# Designing a minibinder for a Sphingomonas Uma2 family endonuclease

How can a small protein grip an exposed strand whose backbone offers hydrogen bonds, whose side chains are oily, and whose neighboring loops carry charges? That is the problem posed by this site on a Uma2 family endonuclease from Sphingomonas. All structures and outcomes here are computational predictions, and none has been measured in an experiment.

Target sequence: MATPFANDSADGKVDIDAFLDMDFGGRKAELDDGVIFMMAGGSMEHAGVAANIIMTLGPKLRGTGCRPFGSDLAVQTGPRSIRYPDVSIFCRPHADDGDRNKLIGQPRAVFEVLSPSTMLLDERTKVPEYQALADVQDIVLIDPDTRRVRHIRRTGPHGWSDQWVETGAIQLASVGLDLLLDDLFAQD

Starting binder, 65 residues: MKYYYVKYSIEDKEIKAAEIPGPSHAPPPTPGYYNAILMIDDKDENPEEILKEFLEIQKKIFDKL

Modelled complex:
């Protein structure tokens, strides 16, 4: 394939194809408008919430053409931006993507489990990126410390509702399912 | 949490790092350099050893671009 920077004065930005081929030695990394963010450490406490989402939604989605993915599936959110949401839901992923394609389309829903170490920057940067993806219907930010959920739901081509939910359920427009907060925060 | 700004000179193939208060304090990308931001949780790991590891990884990656 063409060299990513052959006719560029190397403006300090990394292309997505180059990023997806990189070996970070088992460390997590994201691409933010051509700048690599590599991270070590971090909270393991939010892993239970991500697992609860998958355990709750996965069985209900079987046979529908939709399925959840964990944090290892790349989502392109801009010309030079790649994110790894804690959970993402894709419906009818492209079966005819080229051989070894690392991107399988756009998600219908994204879930981010907030932690003190991931900071407000994730909320302020990633939410607008996810909103700009045409297929995204639900963006869900989960705060396990306060047991609150921020549900950002597409209401039309240019409209969104944005609600903090503290009890009950959220209704996921992307898949037509309710997700109970008690299931999200279950510890057994 | 410790943040490091990493600057790699494409011409010289030299890598440098400086600690920054947070990602918003990183300089904008500039021609002739690749950039990265390293986030190291210093509660759980030895940040000096992790920084050395990360710089080796980043240099190896940038050398190939």
């Amino acid at each position: 394939m063409a060299t990513p920077f052959a006719n560029d004065s190397a403006d300090g930005k990394v292309d997505i194809d180059a990023f997806l081929d990189m070996d970070f030695g088992g460390r997590k990394a994201e691409l933010d408008d051509g700048v690599i963010f590599m991270m070590a450490g971090g909270s393991m406490e939010h892993a239970g919430v991500a697992a609860n989402i998958i355990m709750t939604l996965g069985p209900k989605l079987r046979g529908t053409g939709c399925r959840p993915f964990g944090s290892d599936l790349a989502v392109q959110t801009g010309p030079r931006s790649i994110r790894y949401p804690d959970v993402s839901i894709f419906c009818r992923p492209h079966a005819d993507d080229g051989d070894r394609n690392k991107l399988i389309g756009q998600p219908r829903a994204v879930f981010e489990v907030l932690s003190p170490s991931t900071m407000l920057l994730d909320e302020r940067t990633k939410v607008p990126e996810y909103q700009a993806l045409a297929d995204v219907q639900d963006i869900v930010l989960i705060d396990p410390d306060t047991r609150r959920v921020r549900h950002i739901r597409r209401t039309g081509p240019h409209g969104w509702s944005d609600q903090w939910v503290e009890t009950g359920a959220i209704q996921l427009a992307s898949v037509g399912l309710d997700l109970l907060l008690d299931d999200l925060f279950a510890q057994d | 949490m410790k943040y490091y700004y990493v600057k790699y000179s494409i011409e010289d193939k030299e890598i440098k790092a400086a600690e920054i208060p947070g990602p918003s304090h990183a300089p904008p990308p500039t021609p002739g350099y690749y950039n990265a931001i390293l986030m190291i949780d210093d509660k759980d790991e030895n940040p000096e050893e992790i920084l050395k590891e990360f710089l080796e990884i980043q240099k190896k990656i940038f050398d190939k671009l």

The binder's third strand pairs with the target's I36, M38 and A40, while its helix lies across the target's M22, F24, R27 and M38. Each mutant is compared with its parent, the best design so far. Mutations are always in the binder, and target residues are identified as such.

## The paired strand and its surroundings

Problem: Strand residue Y34 rests on target G12, and helix residue I57 on target F24 and M38. What follows from Y to N at position 34 with I to E at position 57?

Solution: The mutant is less likely to bind, by the model, and adopts a different pose. N34 meets target A6 and N7, while E57 lies against target G25 and near the like-charged D23. Lost hydrophobic packing and repulsion are plausible causes, but the mutations cannot be judged separately.

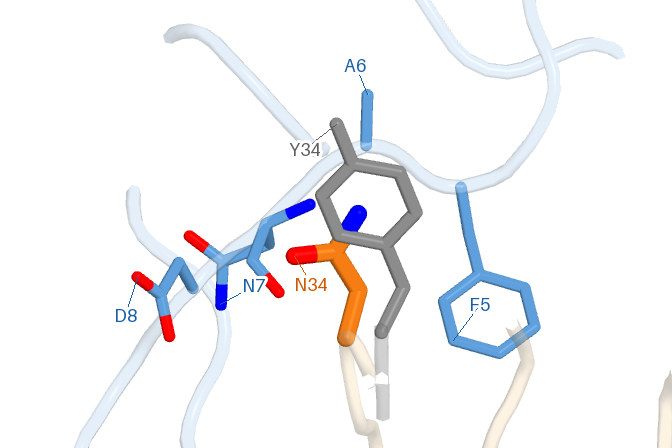
Y to N at position 34 near target F5, A6, N7 and D8, with the parent overlaid, the old side chain gray, the new one orange and the target blue. Only one of the repeated predictions is pictured each time, with dashes for its possible hydrogen bonds; the description keeps to bonds found in a majority of the models.

Problem: Strand residue M39 contacts target F37 and M39 and pairs with the backbone of target M38 and A40. How does M to E at position 39 fare?

Solution: Predicted binding is about the same, and the parent stays. E39 keeps both packing partners and the pairing with target M38, and it packs against target A40 and hydrogen-bonds to its backbone. The position seems able to accommodate a polar group.

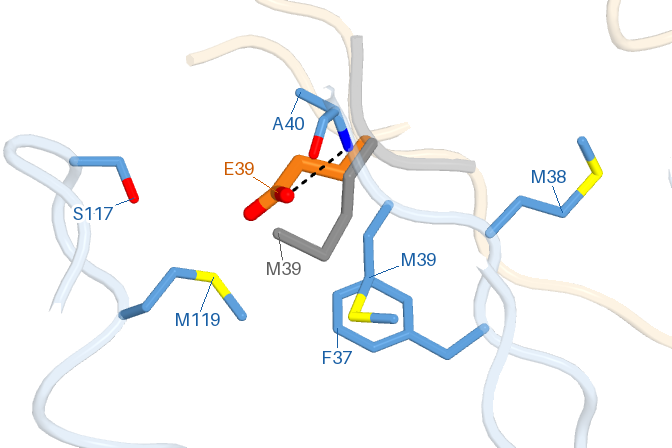
M to E at position 39, with target F37 through A40, S117 and M119.

Problem: Loop residue P31 grazes target A10 and D11, and strand residue I40 grazes target A40. What about P to W at position 31 with I to R at position 40?

Solution: The pair is computed to be unfavorable. W31 settles against target A10, and R40 remains marginal to the interface. These contacts do not explain the decline.

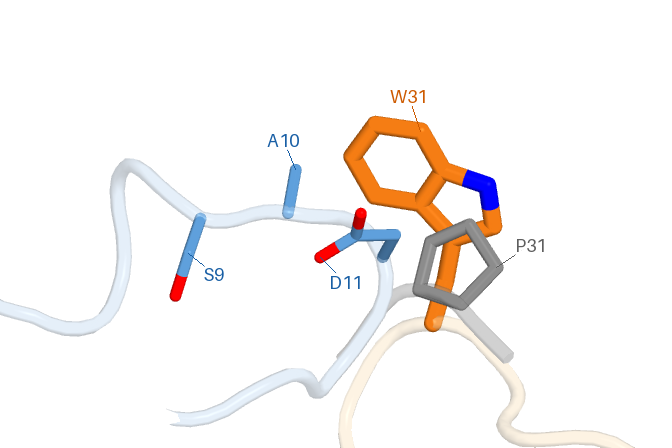
P to W at position 31, with target S9, A10 and D11.

Problem: I37 pairs with the backbone of target I36 and M38 and leans on target F37. What does I to M at position 37 do?

Solution: The model makes binding far less likely. M37 keeps the same contacts, so the cause is unclear. A longer, more flexible side chain may fit this stretch of strand poorly.

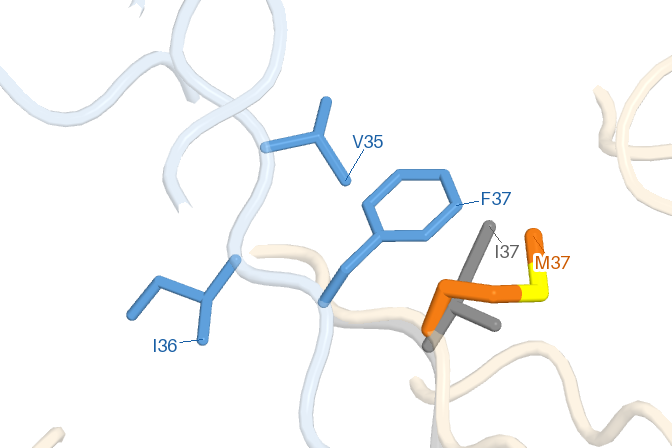
I to M at position 37, with target V35, I36 and F37.

## The helix face

Problem: E53 forms a salt bridge with target R27. What is the effect of E to L at position 53?

Solution: This mutation is computed to be strongly unfavorable. L53 hardly reaches the arginine and cannot complement its charge, so the missing salt bridge is the likely cause.

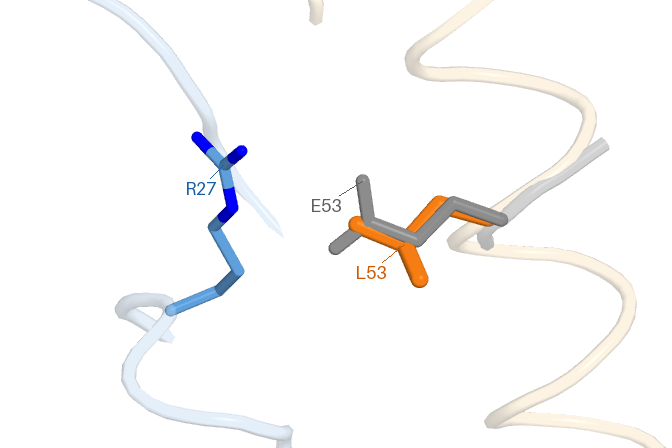
E to L at position 53, with target R27.

Problem: I61 sits against target M22 and F24. What happens with I to K at position 61?

Solution: The mutant is much less likely to bind, by the model. The binder takes another pose, in which K61 only brushes target D33. The oily patch probably disfavors a charge that would have to shed its water there.

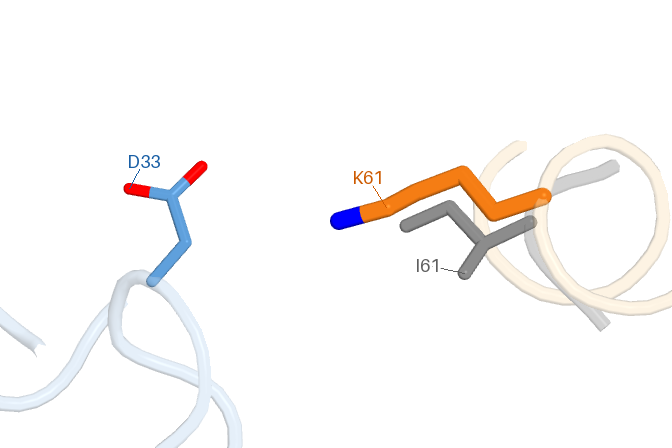
I to K at position 61 near target D33, with the parent overlaid.

Problem: Loop residue G32 skims target A10, and helix residue F62 covers target I36. How does G to L at position 32 with F to L at position 62 compare?

Solution: Computed binding becomes far less likely. Neither leucine holds a steady target contact, and the pose shifts, separating binder P23, A36 and F54 from target F37, I36 and R27, respectively. Binder D41 and I50 gain contacts with target S117 and R27. Losing either the aromatic ring or glycine's backbone freedom could be responsible.

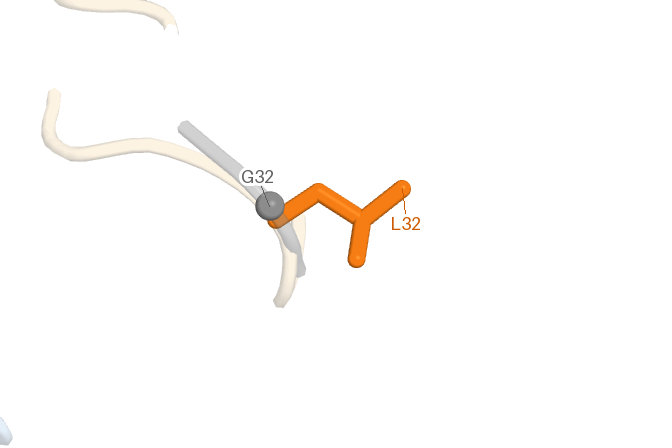
G to L at position 32, with the parent overlaid and no target residue near enough to draw.

## The strand and the loop beyond it

Problem: Strand residue N35 lightly touches target G12, V35 and I36. Loop residue E45 makes a salt bridge with target R27 and a hydrogen bond to the backbone of target G41. What comes of N to A at position 35 with E to L at position 45?

Solution: The mutant is more likely to bind, by the model, and becomes the parent. A35 keeps the same light contacts, while L45 trades its predecessor's polar bonds for packing on target A40. Binder P29 gains target V35, and binder Q58 loosens from target M38. This pair alone cannot show which mutation helps.

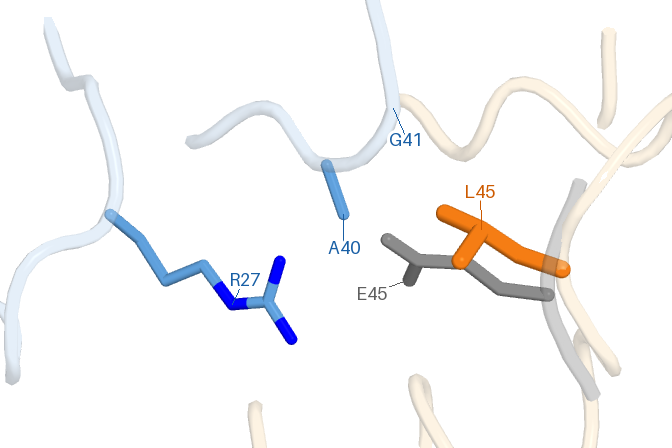
E to L at position 45, with target R27, A40 and G41.

Problem: L45 now rests on target A40. With A35 retained, what does L to E at position 45 do?

Solution: The reversal is computed to be unfavorable, so leucine stays. E45 regains the salt bridge with target R27 and contacts target G41, while binder P29 loses target G12. This isolates a benefit of leucine. Perhaps nonpolar contact is worth more here than another salt bridge to an arginine already paired with binder E53.

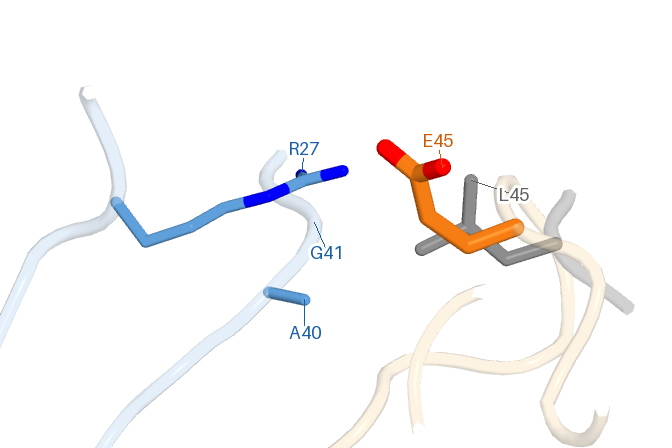
L to E at position 45, with target R27, A40 and G41.

Problem: In this parent, I37 contacts target V35 as well as F37. How does I to L at position 37 fare?

Solution: Binding is less likely in the model. L37 keeps the backbone pairing and target F37 but loses target V35, while binder Q58 regains target M38. Like methionine, leucine carries its bulk farther from the backbone, which may be awkward here.

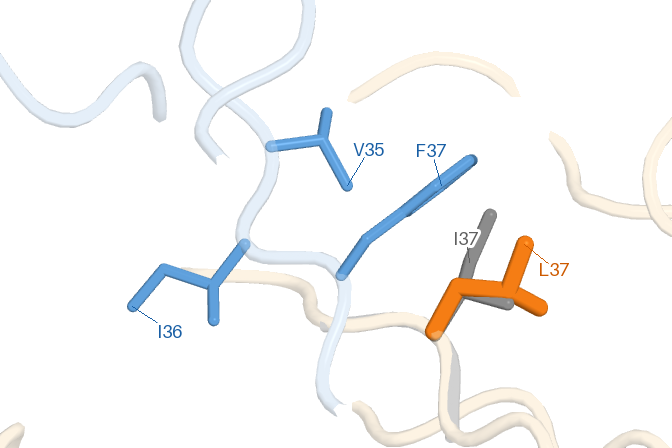
I to L at position 37, with target V35, I36 and F37.

## Around the target's I36 and M38

Problem: Helix residue Q58 makes only glancing contact with target F24, I36 and M38. What follows from Q to L at position 58?

Solution: The mutation is computed to be favorable and is carried forward. L58 packs against target I36 and M38. Replacing a polar amide with leucine probably completes the hydrophobic surface between binder I57 and F62.

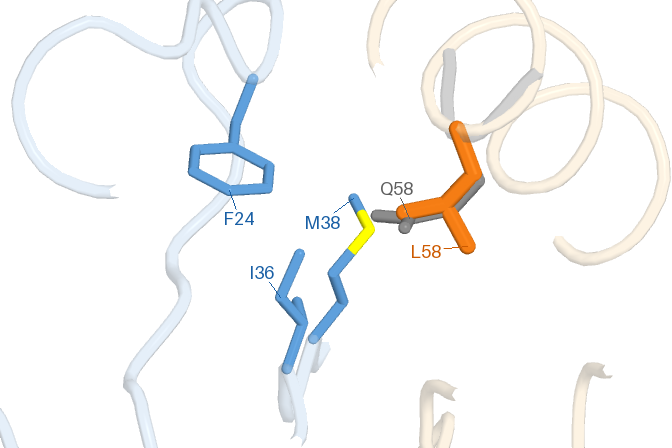
Q to L at position 58, with target F24, I36 and M38.

Problem: I37 contacts target V35 and F37, and binder M39 contacts target F37 and M39. What about I to A at position 37 with M to H at position 39?

Solution: The model sees little difference, and the parent is kept. Both residues preserve their backbone pairing. A37 gives up its packing, while H39 keeps target F37, loses target M39 and hydrogen-bonds to the backbone of target S117. Both mutations may be tolerated, or one may offset the other.

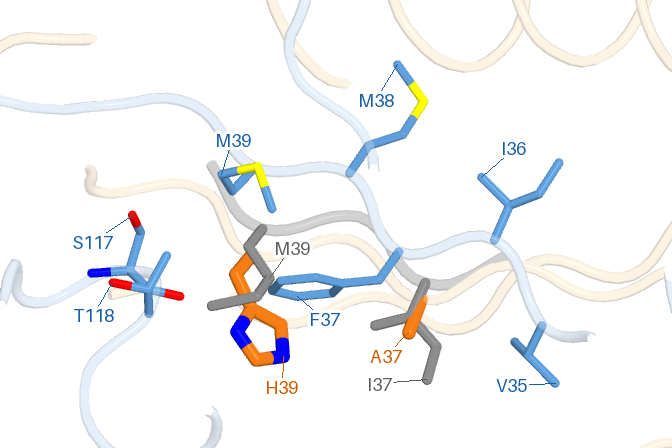
I to A at position 37 and M to H at position 39, with target V35 through M39, S117 and T118.

Problem: Loop residue T30 brushes target D11 and G12. What does T to N at position 30 do?

Solution: Predicted binding is essentially unchanged, so the mutation is not kept. N30 stays just as peripheral, although binder Y34 picks up target N7. Exchanging small polar side chains here seems to matter little.

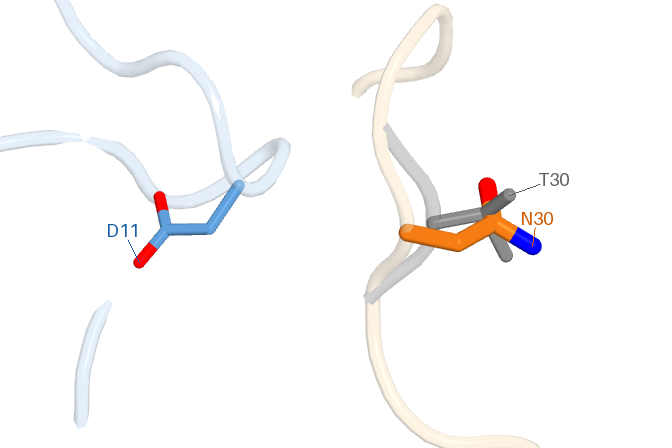
T to N at position 30, with target D11.

Problem: I61 still lies on target M22 and F24. What happens with I to L at position 61?

Solution: The mutant is about as likely to bind as the parent, by the model, and is not adopted. L61 retains both contacts and adds target D23. Given the lysine result, nonpolar character appears to matter more than exact branching.

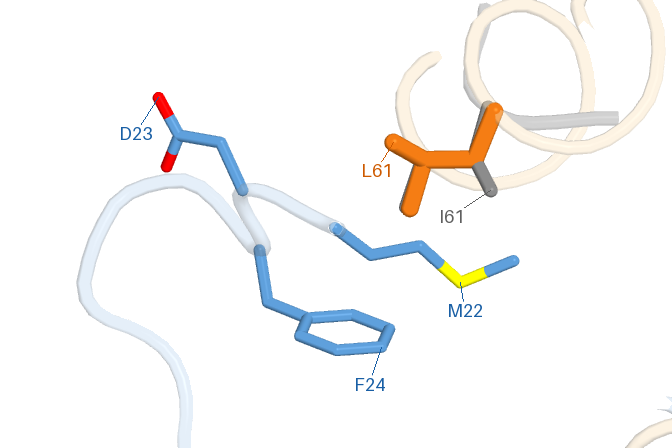
I to L at position 61, with target M22, D23 and F24.

Problem: I37 remains paired with the target strand, against its V35 and F37. How does I to V at position 37 compare?

Solution: The mutation is computed to be roughly neutral, and isoleucine stays. V37 keeps the pairing and target F37 but loses target V35, so that loss alone is unlikely to explain leucine's result. Compact or beta-branched side chains seem to fit best.

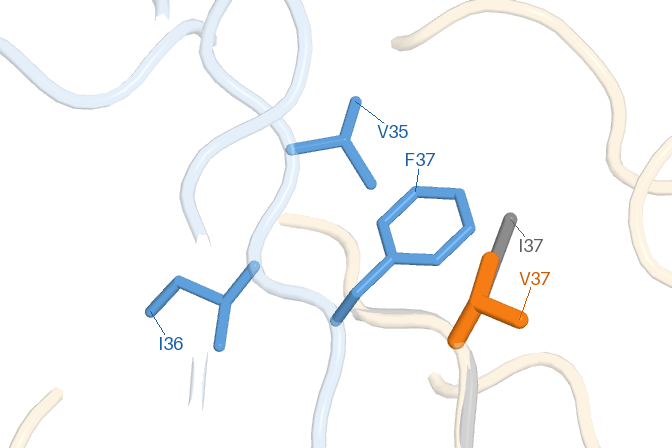
I to V at position 37, with target V35, I36 and F37.

## What this target wants

The best design carries N to A at position 35, E to L at position 45 and Q to L at position 58. By the model, it is far more likely to bind than the starting design, and its interface is confidently predicted.

Final sequence: MKYYYVKYSIEDKEIKAAEIPGPSHAPPPTPGYYAAILMIDDKDLNPEEILKEFLEILKKIFDKL

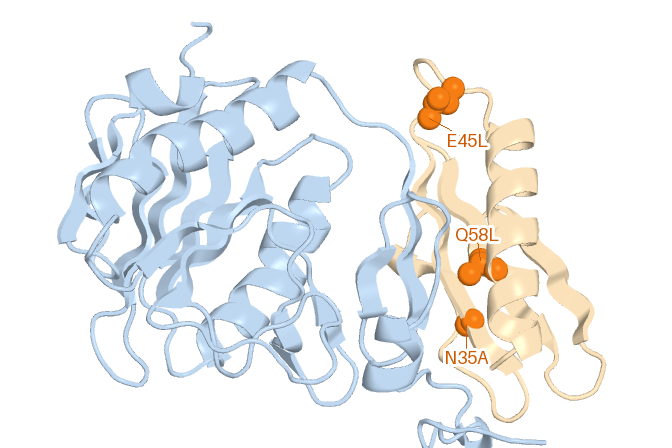
The final complex, with the target pale blue, the binder pale orange and side chains that differ from the start as orange spheres.

The predictions favor a binder whose positions 37, 39 and 41 pair with the backbone of target I36, M38 and A40. Position 37 suits isoleucine or valine, with alanine tolerated at least alongside H39. Position 39 accepts polar side chains.

On the helix, the models favor hydrophobic residues at 54, 57, 58, 61 and 62, covering target M22, F24, I36 and M38, although only 58 and 61 are varied alone. They also favor glutamate at 53 opposite target R27, and leucine at 45 against target A40.

The predictions argue against methionine or leucine at 37, leucine at 53, lysine at 61 and glutamate at 45. Glutamate at 57 and leucine at 62 are suspect too, though each appears only alongside another mutation.